The target was an HTH hxlR-type domain-containing protein from Bacteroidales.

Target sequence: MDDTHYREAICPACGIIDRFGDKWSLRILFLLHQKGTLRFNELLRNTPNVSQKMLATALKKLEADKLVNRKLYPEIPPKVEYSLTSLGKSLMSPLDGIIQWALEHSDEILEHRQKTEKQKRV

Starting nanobody, numbered sequentially along the chain: QVQLVESGGGLVQPGGSLRLSCAASGRPDVFDDDYGSAWFRQAPGQGLEAVATIDSGDDDIYYADSVKGRFTISRDNSKNTLYLQMNSLRAEDTAVYYCAAQESWYSDKFYWGQGTLVTVSS

Predicted starting complex, target first:
Amino acid sequence: MDDTHYREAICPACGIIDRFGDKWSLRILFLLHQKGTLRFNELLRNTPNVSQKMLATALKKLEADKLVNRKLYPEIPPKVEYSLTSLGKSLMSPLDGIIQWALEHSDEILEHRQKTEKQKRV
Amino acid sequence: QVQLVESGGGLVQPGGSLRLSCAASGRPDVFDDDYGSAWFRQAPGQGLEAVATIDSGDDDIYYADSVKGRFTISRDNSKNTLYLQMNSLRAEDTAVYYCAAQESWYSDKFYWGQGTLVTVSS
């Protein structure tokens, strides 16, 4: 119960970052940023290897943190769509910076990772 | 398996009132606050029309223009039931009324009832 309180004492922002920083949440954020408004099955098709349950859990978490908006539309048949909130959109510039950093340094990081993993064999 | 059963339809004179109910079985939280629910209707010889929707929270309610101010959608999760209060009924409200409920919070797949007939006639 108090793990969130303890993390906030050590790293005030970590309680927020840990919730959107997983791979499924990040993929959802980037997909909505790039494509705008999507339905659940569109997100599912564009997120390889995710299960419905994992995608739904990530969406609910992002919605709870005000990063993603979910809306039911009274169409025939009814539809539900997801999009970034204004708060969610404001997060995308910092995330793009992290992505550019990762692309710039990927060869170095991957080479060192490969050396480290070979040294751990056996 | 979830089933939706509408009741409360019948014959009523113009200006009268009816209250439709949609009772859910098979899952106790079909009409919980987290899910979207709706009433649709189909008049003789016409297509299906959205009448009212209710989504998460008290403030996310839609009404078709033709019923605003006369109809009220509500739900009671303790009874697992959705309601449509219909006041000031008109001949053009004559239709089969269908209850619909979201299968899952994230999905735009819905459970549908079999419908209840409302006839507004002198």
């Amino acid at each position: 119960m108090d793990d969130t309180h303890y993390r906030e004492a050590i790293c005030p922002a970590c309680g927020i970052i840990d919730r959107f920083g997983d791979k499924w949440s990040l993929r959802i954020l980037f997909l909505l940023h790039q494509k705008g408004t999507l339905r659940f099955n569109e997100l599912l098709r564009n997120t390889p290897n995710v299960s419905q349950k994992m995608l739904a859990t990530a969406l609910k978490k992002l919605e709870a943190d005000k990063l993603v908006n979910r809306k039911l539309y009274p169409e025939i048949p009814p539809k539900v769509e997801y999009s970034l909130t204004s708060l969610g959109k404001s997060l995308m510039s910092p995330l793009d910076g992290i992505i550019q950093w990762a692309l710039e340094h990927s060869d170095e990081i991957l080479e060192h990772r490969q050396k480290t993993e070979k040294q751990k064999r056996v | 398996q979830v089933q939706l059963v509408e009741s409360g339809g019948g014959l009523v004179q113009p200006g009268g009132s009816l209250r439709l109910s949609c009772a859910a079985s098979g899952r106790p939280d079909v009409f919980d606050d987290d899910y979207g629910s709706a009433w649709f209707r189909q008049a003789p010889g016409q297509g299906l029309e959205a009448v009212a929707t209710i989504d998460s929270g008290d403030d996310d309610i839609y009404y078709a223009d033709s019923v605003k101010g006369r109809f009220t959608i509500s739900r009671d999760n303790s009874k697992n039931t959705l309601y449509l209060q219909m006041n000031s009924l008109r001949a053009e409200d004559t239709a089969v009324y269908y209850c619909a409920a979201q299968e899952s919070w994230y999905s735009d797949k819905f459970y549908w009832g079999q419908g209840t007939l409302v006839t507004v006639s002198s």

Every structure and outcome here is a computed prediction, and none was measured in a lab.

## Round 1: Y106F

Tyr106, in the binder's CDR3 loop, rested against the target's Phe40 and Ala56, and its backbone hydrogen-bonded to target Tyr82. Once Y106F was in the sequence, predicted affinity was essentially unchanged, so the starting design remained the running best.

Phenylalanine kept those contacts and also touched target Gln52. The tyrosine hydroxyl apparently added little in this setting.

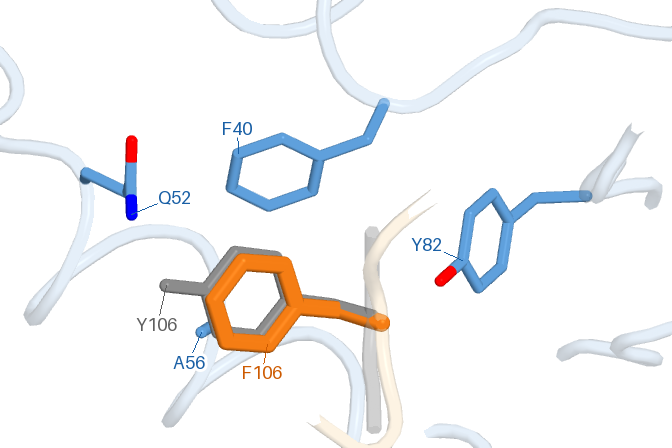
Y106F, with the old side chain in gray, the new one in orange, and target Phe40, Gln52, Ala56 and Tyr82 in blue. Only one of the repeated predictions is pictured each time, with dashes for its possible hydrogen bonds; the text counts only contacts that most of the models share.

## Round 2: D55E

In CDR2, binder Asp55 formed a salt bridge with target Arg70, and it both touched target Leu72 and hydrogen-bonded to its backbone. Variant D55E was modelled as a compromised binder and was dropped.

No reliable bound arrangement emerged, leaving no new contacts to inspect. Glutamate keeps the charge but reaches one carbon farther, so the site may be sensitive to length.

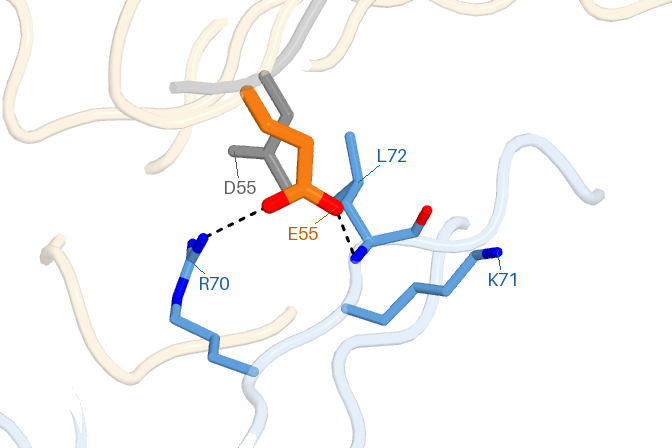
D55E beside target Arg70, Lys71 and Leu72.

## Round 3: D55L

This substitution put a hydrophobic side chain in place of the same aspartate, the partner of target Arg70 and Leu72. I'd call D55L a predicted loser for binding the target, and Asp55 stayed.

Again the binder could not be placed with confidence. A leucine side chain can form neither a salt bridge nor a hydrogen bond, which plausibly explains the loss.

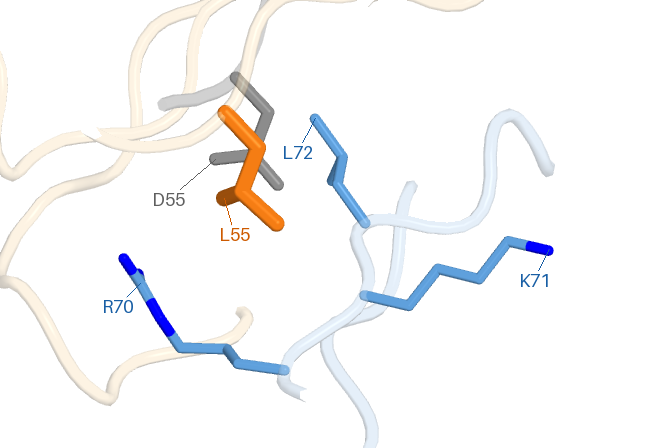
D55L with target Arg70, Lys71 and Leu72.

## Round 4: D108E

Binder Asp108, in CDR3, paired with the charge of target Arg39 and lay against target Lys79 and Val80. With D108E in the sequence, predicted affinity was higher, and this variant became the running best.

Glutamate preserved those interactions and added a hydrogen bond to the backbone of Val80, probably thanks to its longer reach. That seems to have outweighed losses elsewhere: the backbone bond from binder Tyr106 to target Tyr82, and the contact of binder Trp112 with target Pro78.

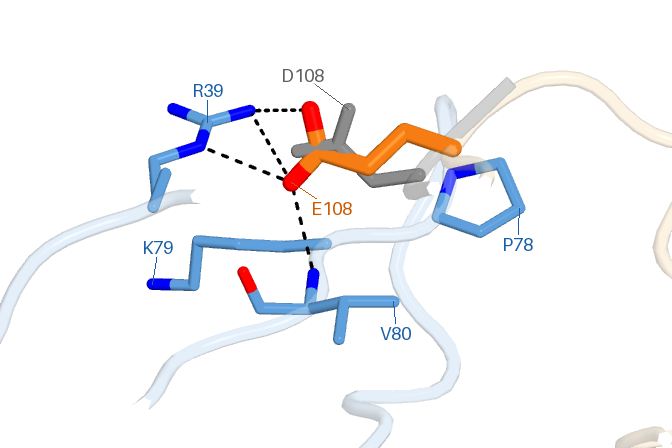
D108E near target Arg39, Pro78, Lys79 and Val80.

## Round 5: D55N

Asparagine offered a neutral lookalike for binder Asp55, which engaged target Arg70 and the backbone of target Leu72. Variant D55N behaved as a weaker binder in the prediction and was set aside.

Asn55 still touched Leu72, but the salt bridge and hydrogen bond were gone. Since the size hardly changed, the negative charge was probably what the site missed.

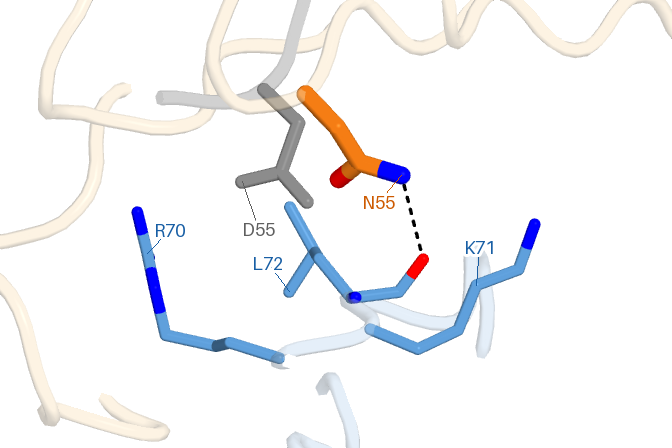
D55N alongside target Arg70, Lys71 and Leu72.

## Round 6: W105I

The binder's Trp105, in CDR3, spread across target Leu59, Lys60, Glu63, Arg70 and Tyr82, while its backbone hydrogen-bonded to Arg70. I'd call W105I a heavy loser for predicted binding, and it was not kept.

The modelled complex was too uncertain to interpret. A short, branched isoleucine likely could not cover the same surface, and it had no polar group to offer the nearby charges.

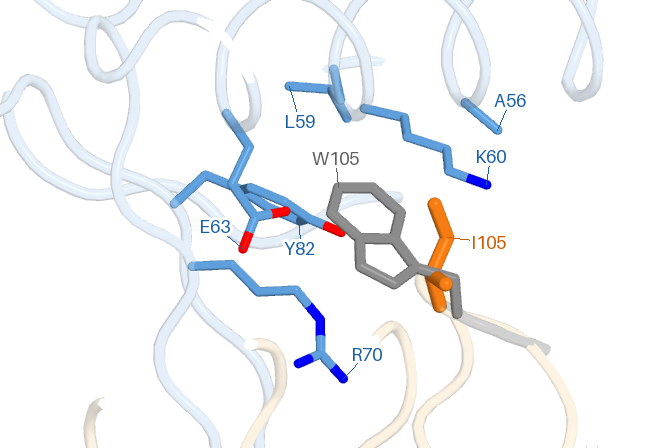
W105I among target Ala56, Leu59, Lys60, Glu63, Arg70 and Tyr82.

## Round 7: W105Q

Next, polar glutamine replaced binder Trp105 and its broad contact with the target helix bearing Leu59, Lys60 and Glu63. Once W105Q was in place, expected affinity was lower, so the running best stood.

This variant also lacked a dependable pose. Glutamine presumably gave up the ring's packing without supplying a strong interaction in return.

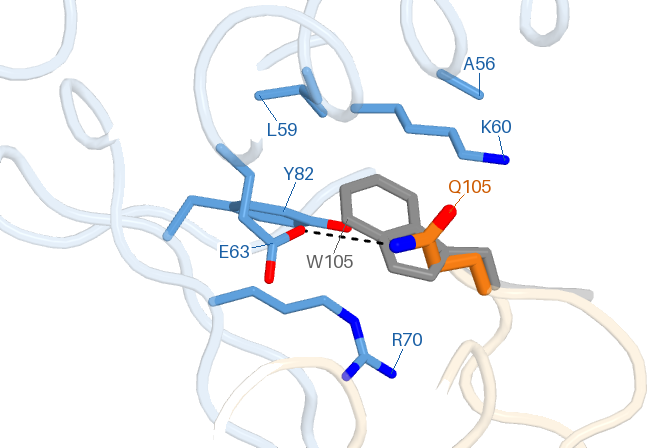
W105Q with target Ala56, Leu59, Lys60, Glu63, Arg70 and Tyr82.

## Round 8: W105M

Flexible, nonpolar methionine took its turn where binder Trp105 met that helix and target Arg70 and Tyr82. Variant W105M came out as a poorer binder in the model and was discarded.

Met105 touched Lys60 and Arg70 and retained the backbone hydrogen bond, but it lost Leu59, Glu63 and Tyr82. The smaller footprint, with nothing to compensate, was the likely cause.

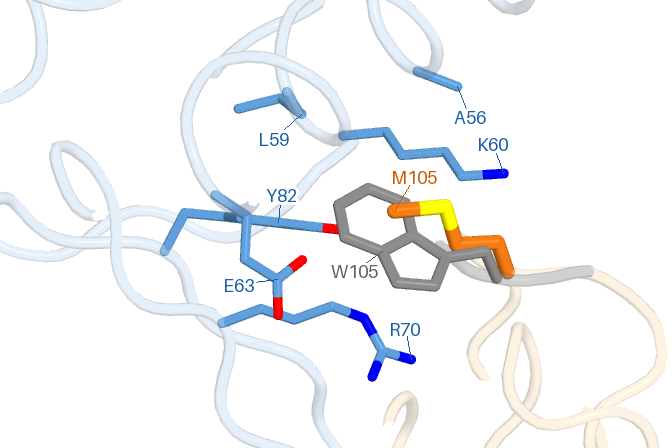
W105M facing target Ala56, Leu59, Lys60, Glu63, Arg70 and Tyr82.

## Round 9: Y106L

In the running best, binder Tyr106 sat against target Phe40 and Ala56 and hydrogen-bonded to target Gln52. I'd call Y106L a loser by a wide margin for predicted binding, and tyrosine stayed.

There was no trustworthy structure to explain the drop. Because phenylalanine had been tolerated, I suspect a flat aromatic ring suited the target's Phe40 in a way that branched leucine could not match.

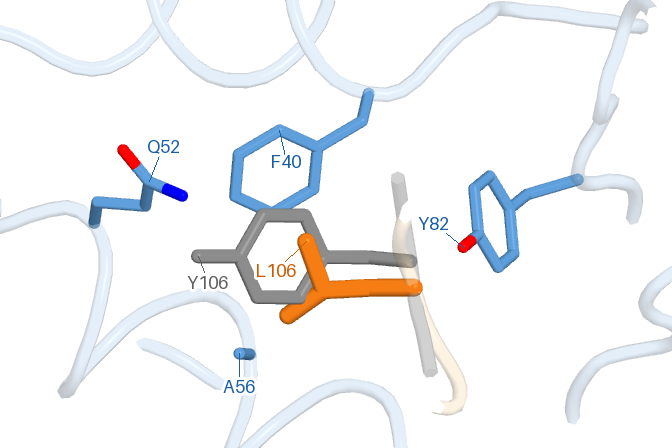
Y106L near target Phe40, Gln52, Ala56 and Tyr82.

## Round 10: F110W

Binder Phe110, another CDR3 residue, leaned on target Leu72 and Pro78. With F110W added, computed affinity rose, and the substitution joined D108E in the running best.

Tryptophan held those contacts and hydrogen-bonded to the backbone of Pro78. Its ring NH, a donor that phenylalanine lacks, may account for the gain.

The surroundings shifted too. Binder Phe40, Thr53 and Trp105 picked up target Glu75, Leu72 and Ala56, respectively. Meanwhile, binder Asp55 and Tyr106 lost their hydrogen bonds to target Leu72 and Gln52, and binder Glu108 left target Lys79.

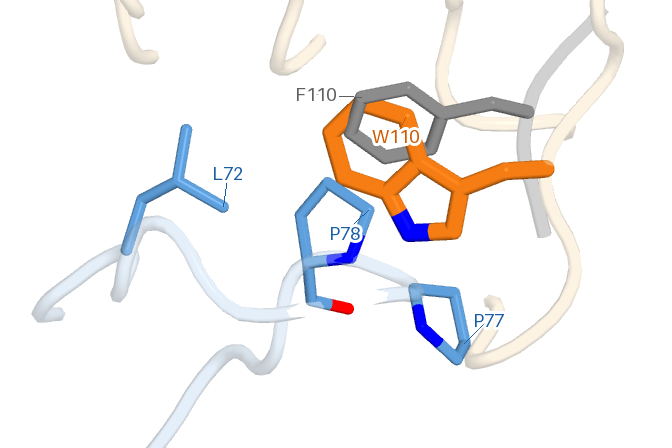
F110W beside target Leu72, Pro77 and Pro78.

## Round 11: Y106F

Phenylalanine returned in the updated design, where binder Tyr106 touched target Phe40, Gln52 and Ala56. Variant Y106F was predicted to be about equivalent to the running best and was not carried forward.

Phe106 touched the same residues, again suggesting that the ring did most of the work in this arrangement.

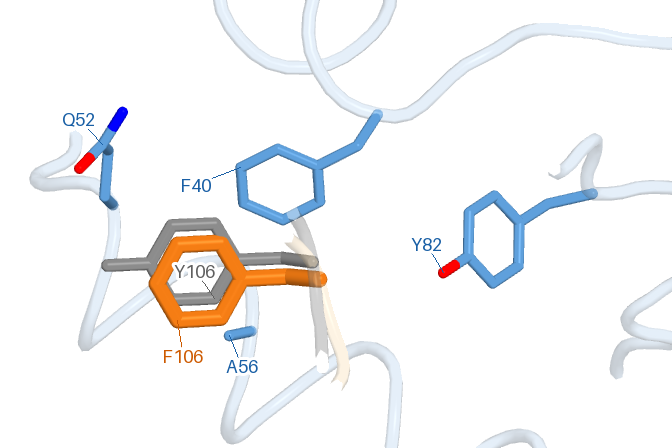
Y106F with target Phe40, Gln52, Ala56 and Tyr82.

## Round 12: G36A

Gly36, in the binder's CDR1, only grazed target Arg70 and Leu72. I'd call G36A neutral for predicted binding, and glycine remained.

The new methyl group settled against Leu72, but so small a contact apparently made little difference.

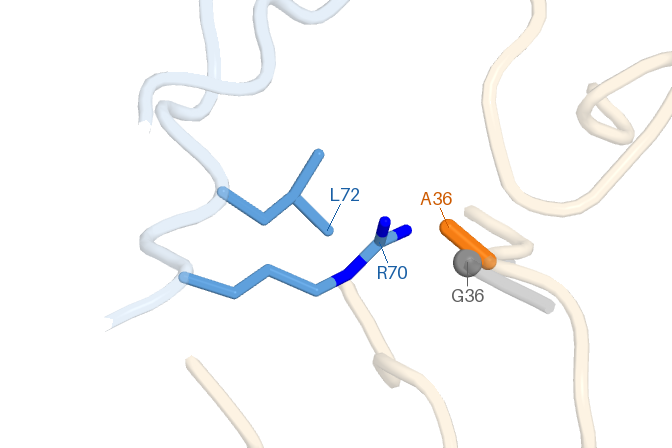
G36A next to target Arg70 and Leu72.

## Round 13: S37A

The neighboring binder residue, Ser37, had only marginal contact with target Leu72. Once S37A was in the sequence, predicted affinity was higher, and the running best took it on.

Alanine was just as peripheral, so its own contacts did not explain the result. Binder Asp60 did gain a hydrogen bond to the backbone of Leu72, which hints at an indirect effect on how the binder's loops sat.

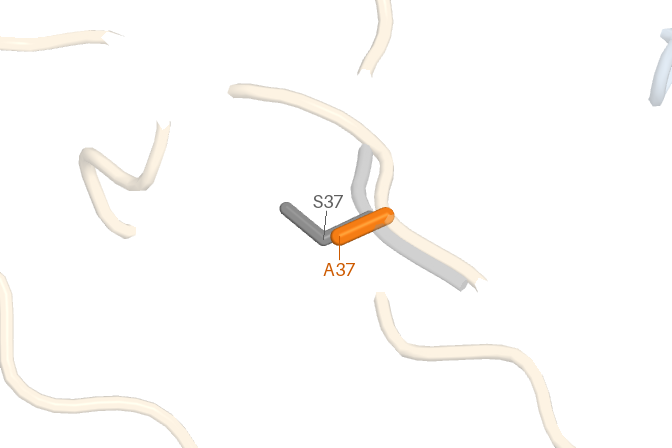
S37A, with no target residue close enough to be drawn.

## Round 14: W105K

By now, binder Trp105 covered target Ala56, Leu59, Lys60, Arg70 and Tyr82, with its backbone still bonded to Arg70. Variant W105K behaved as an improved binder in the prediction and became the running best.

Lysine gave up the broad packing but kept the backbone bond and formed a salt bridge with target Glu63. Binder Tyr106 gained contact with Leu59 and a hydrogen bond to the backbone of Lys60, while binder Asp60 reached target Lys71. There were costs: Lys105 sat near the like charge of Arg70, binder Asp34 lost a salt bridge to Lys60, and Tyr106 left target Gln52.

Isoleucine, glutamine and methionine had all fared worse, so simply removing bulk was unlikely to be enough. The charge pairing with Glu63 is the better explanation, perhaps helped by Tyr106 taking over vacated surface, although those other substitutions were tried in an earlier design.

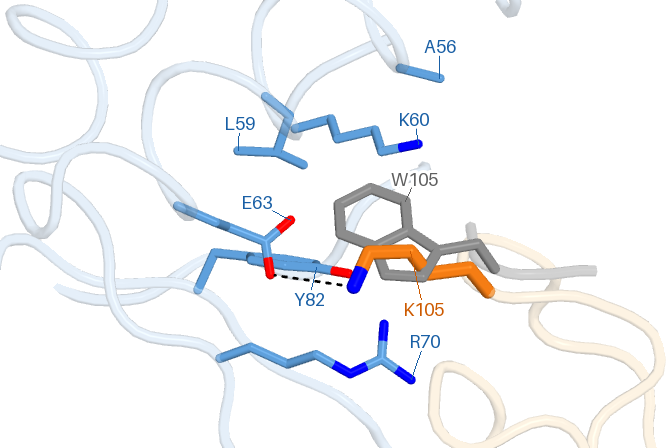
W105K among target Ala56, Leu59, Lys60, Glu63, Arg70 and Tyr82.

## Round 15: Y106I

Binder Tyr106 now nestled among target Phe40, Ala56, Leu59 and Tyr82, hydrogen-bonding to target Glu63 and the backbone of target Lys60. I'd call Y106I a major loser for modelled binding, and it was rejected.

Isoleucine reached only Phe40 and Ala56, and binder Trp110 lost contact with target Pro77. Binder Asp34 regained its salt bridge and binder Asp55 pressed against target Arg70, but these apparently could not make up for the missing ring and hydroxyl.

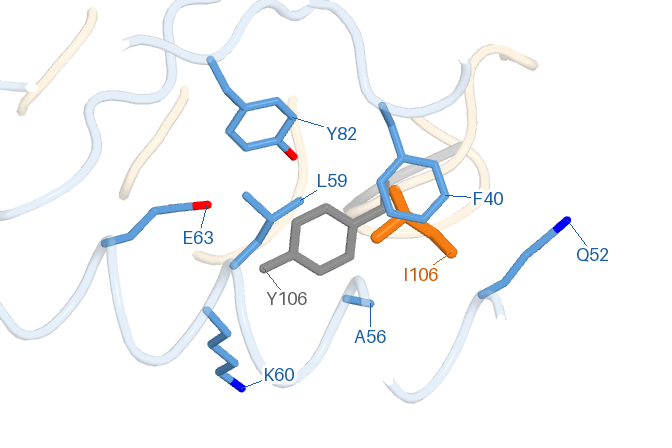
Y106I with target Phe40, Gln52, Ala56, Leu59, Lys60, Glu63 and Tyr82.

## Round 16: Y106W

A larger aromatic then replaced binder Tyr106 in the same niche, where it had bonded to target Lys60 and Glu63. With Y106W in the sequence, expected affinity fell, and tyrosine was retained.

Trp106 contacted target Phe40, Ala56, Leu59, Lys60 and Tyr82 but made neither hydrogen bond, and binder Trp110 again lost target Pro77. The preserved packing may explain why the setback was milder than with isoleucine.

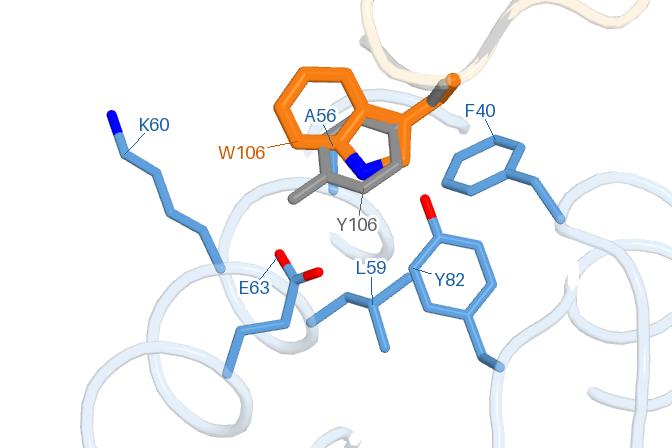
Y106W amid target Phe40, Ala56, Leu59, Lys60, Glu63 and Tyr82.

## Round 17: Q102L

Gln102, in the binder's CDR3, hydrogen-bonded to target Arg70. Variant Q102L was computed to be a compromised binder and was left behind.

Leucine lay against target Leu72 and Pro78 instead. The binder's Phe40 traded target Glu75 and Pro78 for Pro74, and binder Asp60 stopped packing against target Lys71. Binder Asp34 and Asp55 made the same gains as in round 15. The lost hydrogen bond and disturbed packing probably outweighed the new contacts.

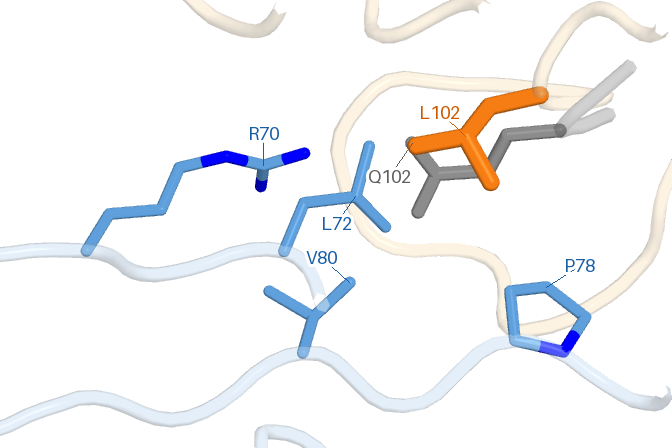
Q102L near target Arg70, Leu72, Pro78 and Val80.

## What the predictions favor

The overall best design was S37A+W105K+D108E+F110W. It was predicted to bind far better than the starting nanobody, with a confidently modelled interface.

Final sequence: QVQLVESGGGLVQPGGSLRLSCAASGRPDVFDDDYGAAWFRQAPGQGLEAVATIDSGDDDIYYADSVKGRFTISRDNSKNTLYLQMNSLRAEDTAVYYCAAQESKYSEKWYWGQGTLVTVSS

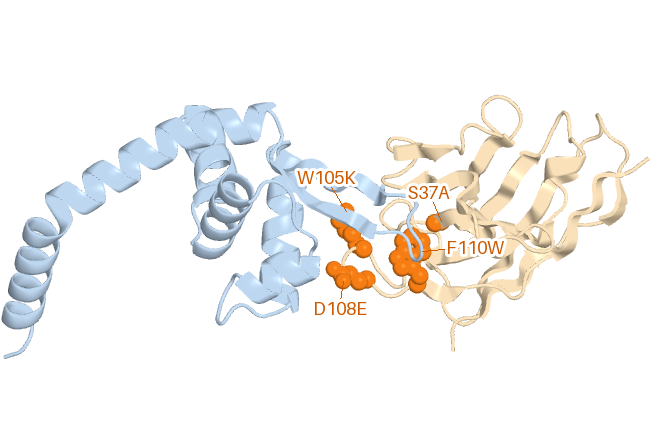
The final complex, with the target in pale blue, the binder in pale orange and the side chains that differ from the start as orange spheres.

The predictions favor a binder that meets this target's charges with side chains of suitable reach. That means a short aspartate at binder position 55 for target Arg70, a longer glutamate at 108 for target Arg39, and a lysine at 105 for target Glu63. In the final model, Glu108 also hydrogen-bonded to target Asn41, binder Gln102 bonded to Arg70, and binder Asp60 paired with target Lys71.

They also favor aromatics that can both pack and hydrogen-bond: tyrosine at binder position 106, against target Phe40, Ala56, Leu59 and Tyr82, and tryptophan at 110, against target Leu72, Pro77 and Pro78. Phenylalanine matched tyrosine at 106, but was tried only before Lys105 arrived. Alanine is preferred to serine at 37, probably for an indirect reason. Binder Phe40, Leu48, Ala50, Thr53, Tyr62 and Trp112 cradled the target loop from Pro74 to Pro78, though none was varied.

The changes to avoid in the binder, by these predictions, are lengthening or neutralizing Asp55, making position 102 a leucine, putting a smaller uncharged residue in place of tryptophan at 105, and giving position 106 either a bulkier ring or, worse, a branched aliphatic side chain.